Researcher: The target is a PPC domain-containing protein from carrot, Daucus carota subsp. sativus: MNNSGISSKKGPSKPRGRPRGSKNRPKQEPKRENMAIKPVTLEVPVGVDIIDWVTNFAKSNQVCIAVTTGFGVVSRAVLTNVLSQAPHEEYKEYLAVNNFSGTYVFPPLAQATLSFFNAALSRVNGQLIGGAAFRMVTMGKVVLSAYVFRNPHVFTA

The starting design is a 66-residue minibinder: SKEEKKRKKEIRKLIKRAKRVLKKAKNELIKYALYALIFNLYFQLEQGASNLSGYYYAIKKFAKMN

Computed backbone of the complex, before any changes:
């Protein structure tokens, strides 16, 4: 299975019951075949926070989602300034989305938010801004390309 | 092309940083979040955006949550 490049996996200490077929495999990252990765296109309606939309989609379908691209226009964005300890900054203006990417990991959501989103945006005057995104409210329809997959570690404590 | 090489170098640096955090991670959900982040970085390597500063933020966040 996935022995080649990985040198330490002898003697796992706790196998649980064994499914049929015994494809129990190394877990690092299920090799590409063990992750059912499906491409999806999400269209975010006007006037909606993209991050809420993606998050709600993932929760409703009980999937993890990796957003790889996003294009459109927003009228409000809340980004962190990533210089080290910069606070969030809010932009209330039209911003072109040059790209939007990130990941939402679906656990049963206890408390931790295992998600992040990144935005690369342009102001009307051409100035480029970006950073970790916390709010992005659409002005027009925003189209996202993404991949959905299941979290193989959903059953850990 | 020079800008493209600089962008790819930055992405590879992010991947390396994320992998270091992953090696030290003890929480399985944090490991999976880092795997998913690295997956997205490999995608950005081929198709990349110009601003990736949110990835630095995410890697630091996940390291602290571990």
């Amino acid at each position: 299975m996935n022995n080649s490049g990985i040198s330490s996996k002898k003697g796992p200490s706790k196998p649980r019951g064994r499914p049929r077929g015994s494809k129990n495999r190394p877990k690092q990252e299920p090799k590409r075949e063990n992750m059912a990765i499906k491409p999806v296109t999400l269209e975010v309606p006007v006037g909606v926070d993209i991050i809420d939309w993606v998050t709600n989609f993932a929760k409703s379908n009980q999937v993890c989602i990796a957003v790889t691209t996003g294009f459109g226009v927003v009228s409000r964005a809340v980004l962190t300034n990533v210089l080290s300890q910069a606070p969030h900054e809010e932009y209330k203006e039209y911003l072109a989305v040059n790209n939007f990417s990130g990941t939402y990991v679906f656990p049963p959501l206890a408390q931790a938010t295992l998600s992040f989103f990144n935005a690369a945006l342009s102001r009307v005057n051409g100035q480029l801004i970006g950073g970790a995104a916390f709010r992005m409210v659409t002005m027009g329809k925003v189209v996202l390309s993404a991949y959905v997959f299941r979290n193989p570690h959903v059953f850990t404590a | 092309s020079k800008e493209e090489k600089k962008r790819k170098k930055e992405i590879r640096k992010l991947i390396k940083r994320a992998k270091r955090v992953l090696k030290k991670a003890k929480n399985e959900l944090i490991k999976y979040a880092l795997y998913a982040l690295i997956f997205n970085l490999y995608f950005q390597l081929e198709q990349g955006a110009s601003n990736l500063s949110g990835y630095y933020y995410a890697i630091k966040k996940f390291a602290k949550m571990n």

How does it sit?

Modeller: Its second and third helices, and the loop between them, lie across the target's strands and neighbouring loops. Helix 2 runs from target H153 past F149 and Y147 to T68, while helix 3 covers target N118, F116 and L114. All structures and binding outcomes here are computed predictions, not measurements.

Researcher: Round one is N51P+Y55Q. Binder N51 touches target A120 and G130 and hydrogen-bonds through its backbone to N118. Binder Y55 bonds to S101 and rests on F116 and N118.

Modeller: The pair is predicted to be strongly deleterious, and no reliable pose emerges. Proline may distort the loop, and glutamine cannot replace an aromatic face, but either could be responsible.

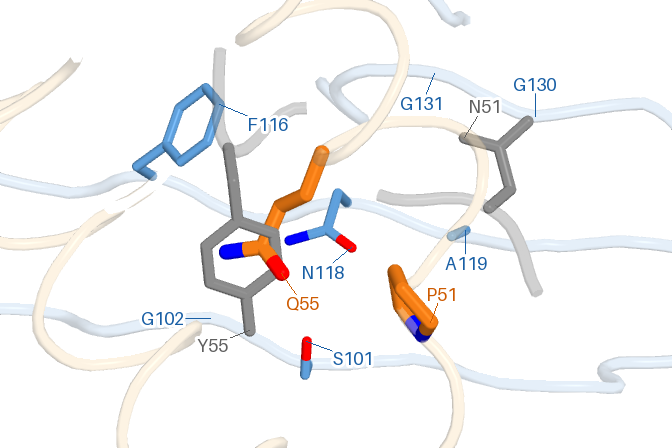
Y55Q and N51P near target S101, F116, N118 and G130, with old side chains gray, new ones orange and target residues blue. Only one of the repeated predictions is pictured each time, with dashes for its possible hydrogen bonds; a bond that most other predictions lack is treated as absent in the text.

Researcher: What about N51V+M65L? Binder M65, in helix 3, lies against target A112 and L114.

Modeller: This is predicted to be beneficial and becomes the template, the design that further mutations build on. V51 keeps the backbone bond and adds target L128 to A120 and G130, while L65 touches only A112. Valine plausibly suits that nonpolar patch better than asparagine, though leucine may share the credit.

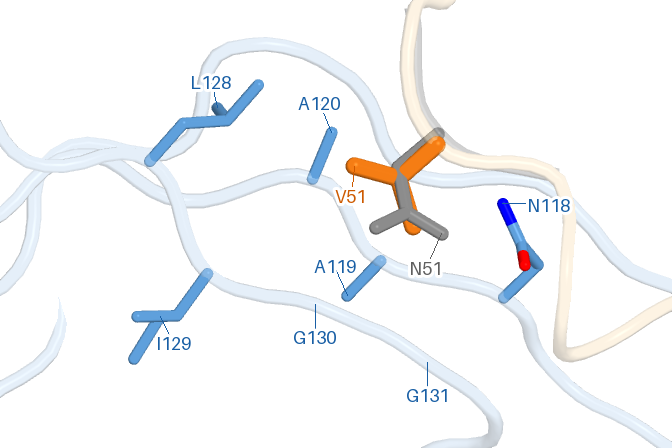
N51V beside target N118, A120, L128 and G130.

Researcher: And A33Y+L52K? Binder A33 sits against target L114, and L52 in the loop only grazes N118.

Modeller: The prediction is strongly deleterious, with no trustworthy pose. Tyrosine may be too large for the space alanine occupies, although the lysine could also contribute.

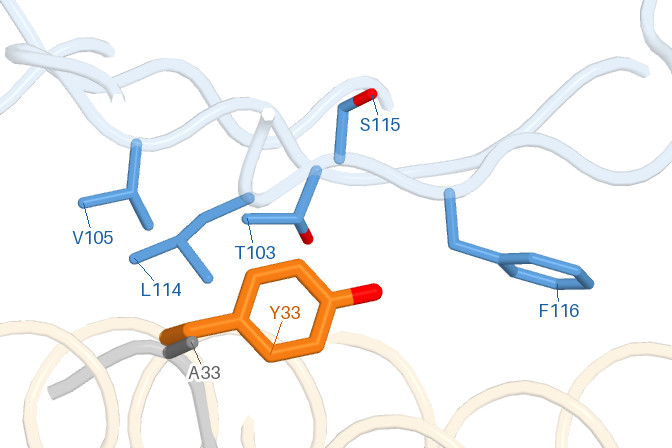
A33Y near target T103, V105 and L114.

Researcher: Next is L29Q+F43H, both in helix 2. In the template, L29 touches target L109, and F43 touches T68 and Y147.

Modeller: Together they are predicted to be beneficial, and both join the template. Q29 retains L109 and hydrogen-bonds to target N151 and the P107 backbone. H43 keeps phenylalanine's partners, while binder I30 loses L114. The new bonds, which a leucine side chain cannot make, are a likely explanation, but Q29 is not tested alone.

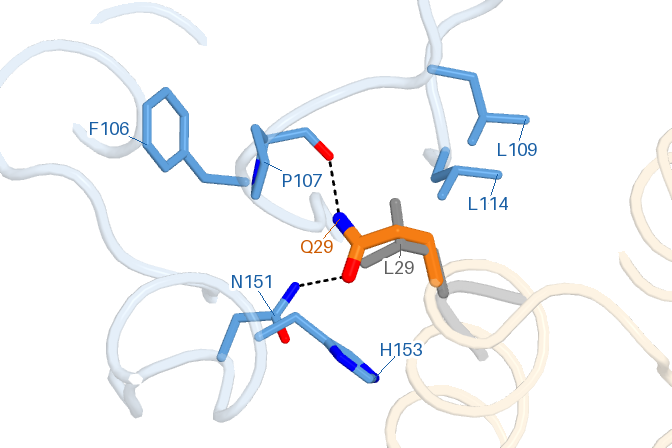
L29Q among target P107, L109 and N151.

Researcher: How does E28P+A58G fare? Binder E28 leans on target H153, and A58 on F116.

Modeller: It comes out neutral in the prediction, so the template stays. P28 still meets H153, and G58 hardly reaches F116. Binder K61 gains a bond to T113 and I30 loses L109, so small gains and losses may cancel.

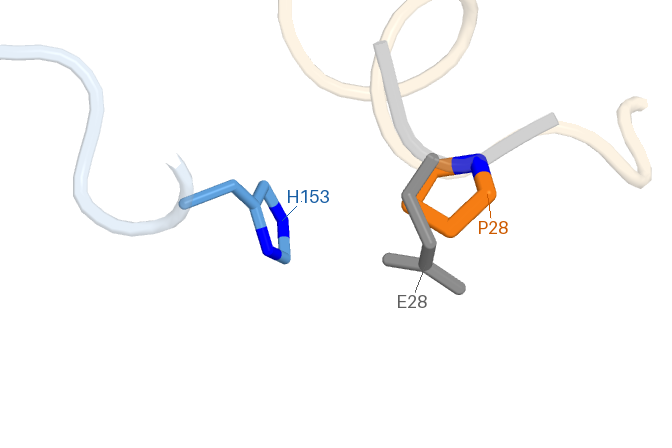
E28P next to target H153.

Researcher: Take Y35Q+F62N. Binder Y35 just brushes target E33, whereas F62 lies on L114, S115 and F116.

Modeller: A strongly deleterious effect is predicted, and the binder has no dependable placement. I suspect F62N, since a small amide is a poor substitute for a ring covering leucine and phenylalanine. Y35Q cannot be excluded.

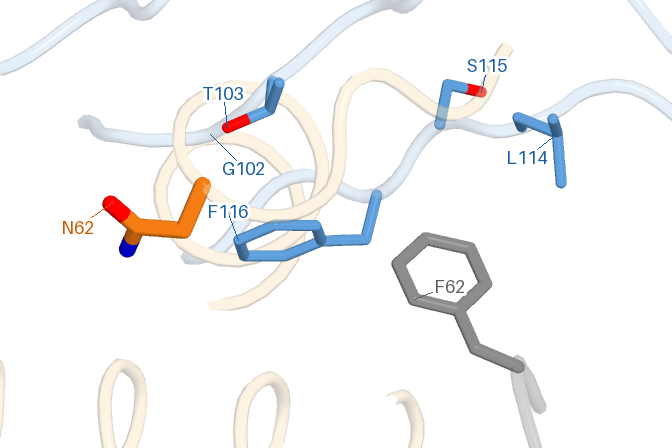
F62N, overlaid on the template's pose, near target L114, S115 and F116.

Researcher: Now N40L+K60E. Binder N40 hydrogen-bonds to the backbone of target V67 and G102, and K60 has only a glancing contact with Q85.

Modeller: These are predicted to be neutral and are not kept. L40 fits against target A66, T68, S101, G102 and T103, while E60 has no lasting partner. The new packing may offset the lost hydrogen bonds, including one from binder Q44 to T68, and some weakened contacts elsewhere.

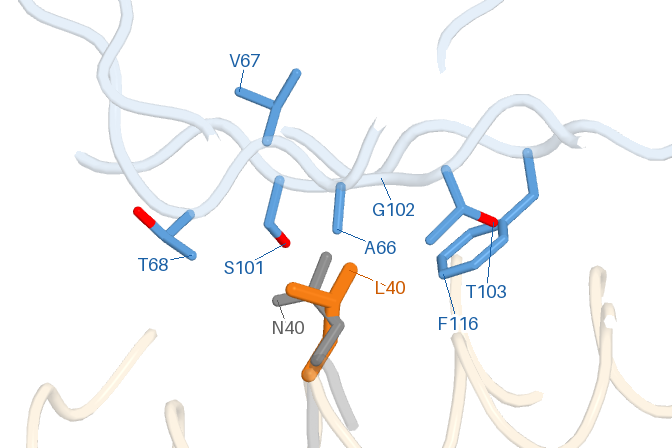
N40L amid target A66, V67, T68, G102 and T103.

Researcher: What of A33D+L65A? Binder A33 now lightly touches target V105 and L114, and L65 rests on A112.

Modeller: The model predicts a strongly deleterious change. D33 presses on V105 and L114, and A65 only skims L114. The pose shifts, costing binder residues 28 to 30 their contacts with H153, N151 and L109. A charge against nonpolar side chains is probably costly, and shortening residue 65 may add to that.

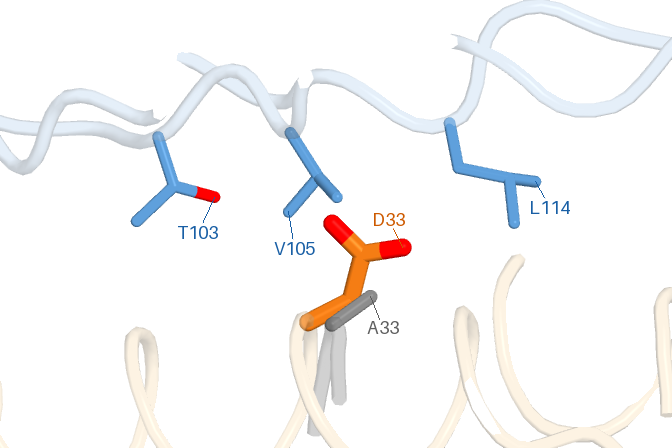
A33D beside target T103, V105 and L114.

Researcher: Consider Y32H+A49K. Binder Y32 nestles among target C64, F149, N151 and P152 and bonds to the R150 backbone. A49, in the loop, is barely within reach of N99.

Modeller: That is predicted to be deleterious. H32 gives up those contacts for a faint one with V105, and Q29 loses its N151 bond. K49 merely brushes N98 and N99. The smaller, more polar ring probably fails to fill tyrosine's site.

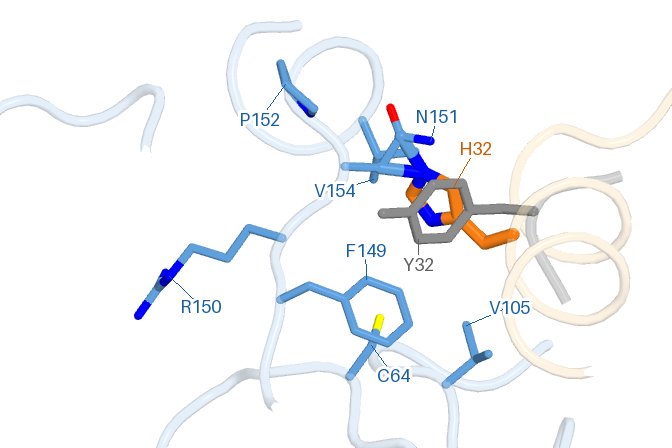
Y32H near target C64, V105, F149, R150 and P152.

Researcher: And E28I+F39R? Binder E28 touches target H153, and F39 lies on A66 and Y147.

Modeller: Neutral is the prediction, leaving the template unchanged. I28 scarcely meets H153, and R39 keeps Y147 but not A66. Arginine's long chain and flat charged end can lie against an aromatic ring, which may explain the tolerance.

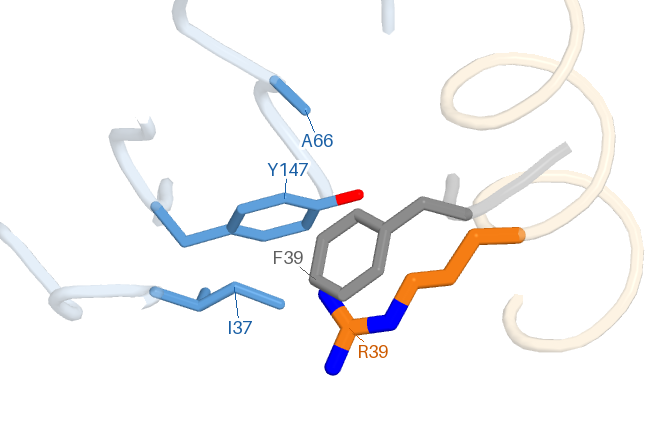
F39R near target I37, A66 and Y147.

Researcher: Then A36I+F62Q. Binder A36 sits against target T103 and F149, and F62 covers L114 through F116.

Modeller: This combination is predicted to be strongly deleterious and yields no credible pose. Isoleucine may crowd a close approach between helix and strands, while glutamine removes the aromatic cover. The two effects cannot be separated.

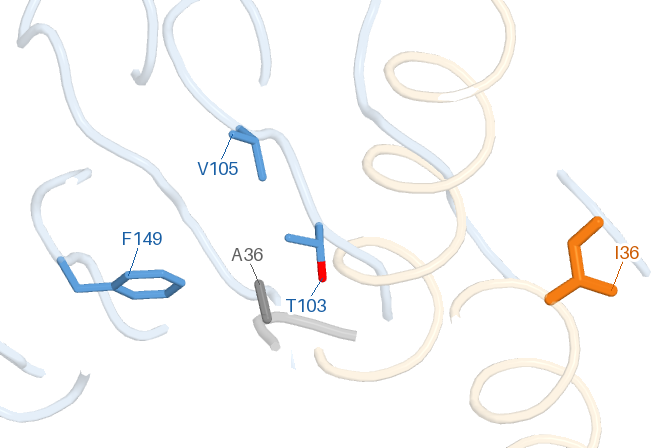
A36I, overlaid on the template's pose, beside target T103, V105 and F149.

Researcher: In the loop, what does A49S+V51L do? A49 grazes target N99, and V51 touches A120 and G130 and has its backbone bond to N118.

Modeller: Its predicted effect is neutral, so neither is adopted. S49 gains a hydrogen bond to N99, while L51 keeps N118 and A120 but loses G130. Either aliphatic residue seems acceptable at 51, and an added bond need not bring a net gain.

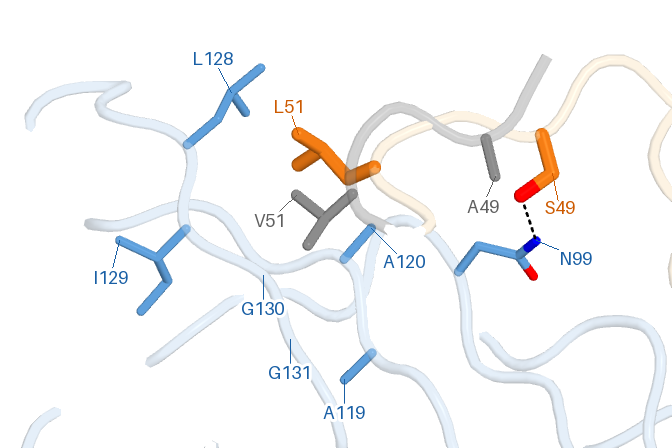
V51L and A49S near target N99, A120, L128 and G130.

Researcher: How about Q29H+Q44N? Binder Q29 bonds to target P107 and N151 and touches L109. Q44 bonds to N99 and the T68 backbone.

Modeller: The pair is expected to be deleterious. H29 keeps the N151 bond and touches P107 and H153, but loses the P107 bond and L109. N44, one carbon shorter, hardly reaches N99. Glutamine's reach may matter at either site.

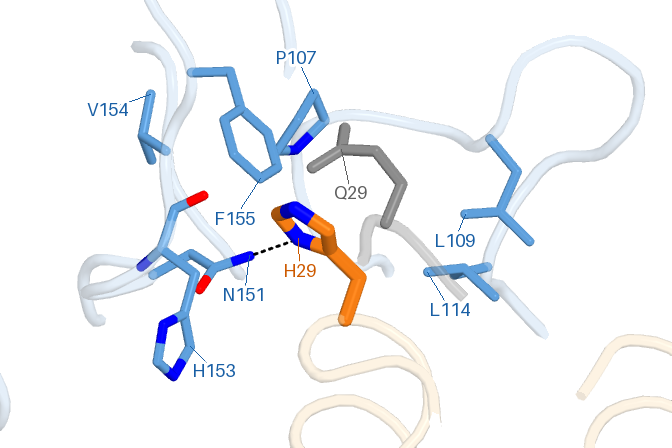
Q29H among target P107, L109, N151 and H153.

Researcher: Next, G54D+F62I in helix 3. G54 makes a backbone bond to target N118, and F62 spans L114, S115 and F116.

Modeller: Strongly deleterious, by the prediction. D54 trades that bond for one to the A132 backbone and touches N118, G131 and A132, while I62 only brushes L114. Hydrophobicity without the ring's breadth may be insufficient at 62, although inserting a charge at 54 could also hurt.

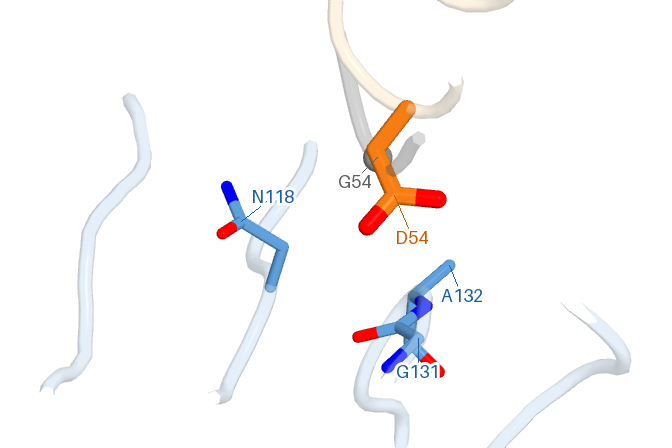
G54D beside target N118, G131 and A132.

Researcher: What happens with K61R+L65F? Binder K61 bonds to the backbone of target T113 and S115, and L65 touches A112.

Modeller: They are predicted to be deleterious. R61 preserves both bonds, but F65 finds no stable contact. That points tentatively to the rigid ring fitting poorly where leucine meets A112.

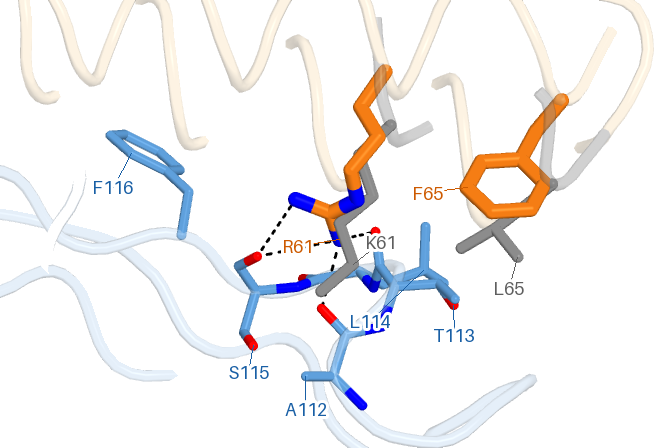
K61R and L65F along target A112, T113, L114 and S115.

Researcher: And Q44E+L65G, where Q44 bonds to target T68 and N99, and L65 meets A112?

Modeller: The predicted outcome is strongly deleterious. E44 swaps both bonds for one to S101, and G65 makes no lasting contact. Glutamate lacks glutamine's hydrogen-bond donor, while glycine removes packing and may loosen the helix end. Both could contribute.

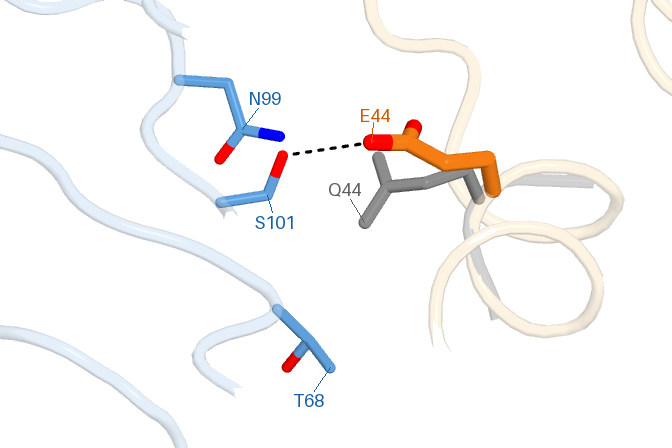
Q44E near target T68, N99 and S101.

Researcher: Take E28Y+Y32F. Binder E28 rests on target H153, and Y32 touches C64, F149, N151 and P152 while bonding to R150.

Modeller: This is predicted to be neutral and is not carried forward. Y28 stays on H153. F32 loses the R150 bond but keeps the other partners and adds V105. Set beside Y32H, this suggests that the six-membered ring matters more than its hydroxyl.

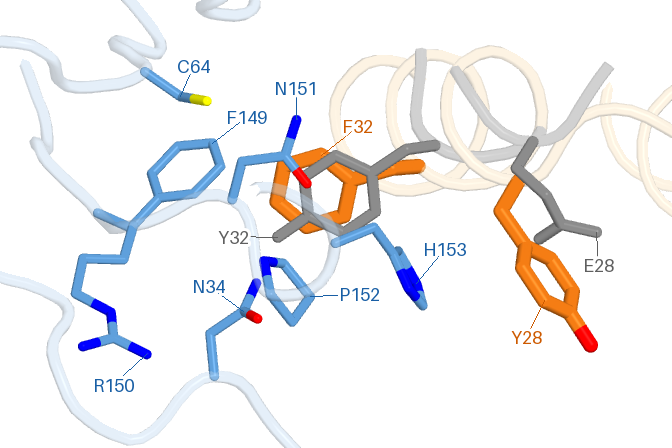
Y32F and E28Y near target C64, F149, R150, P152 and H153.

Researcher: Which design is best overall?

Modeller: The template from round four, carrying L29Q+F43H+N51V+M65L. It is predicted to bind far better than the starting design, with a confidently modelled interface.

Its sequence is: SKEEKKRKKEIRKLIKRAKRVLKKAKNEQIKYALYALIFNLYHQLEQGASVLSGYYYAIKKFAKLN

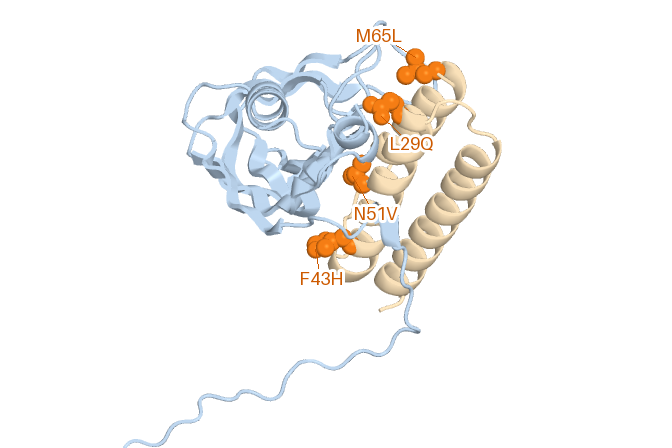
The whole final complex, with the target pale blue, the binder pale orange and side chains that differ from the start as orange spheres.

Researcher: What does this target want from a binder?

Modeller: The predictions favor aromatic rings over its nonpolar patches: tyrosine or phenylalanine at binder 32 against target F149 and P152, and Y55 and F62 around target F116. They favor valine or leucine at binder 51 by target A120, and leucine at 65 by A112.

Among polar contacts, they favor binder Q29 reaching target P107 and N151, Q44 reaching T68 and N99, and backbone bonds from binder 51 and 54 to N118. The best design also has H43 against target T68 and Y147, and K61 bonding to the T113 and S115 backbone. Binder 28 accepts varied side chains, and 39, 40 and 58 show some latitude.

They disfavor bulk or charge in place of the small binder residues A33, A36 and G54, proline at 51, histidine at 32, shortening or charging Q44, shrinking L65 or making it aromatic, and losing the ring at 55 or 62. Every round changes two residues, so each preference is an inference, better supported where it recurs, as at 62 and 65.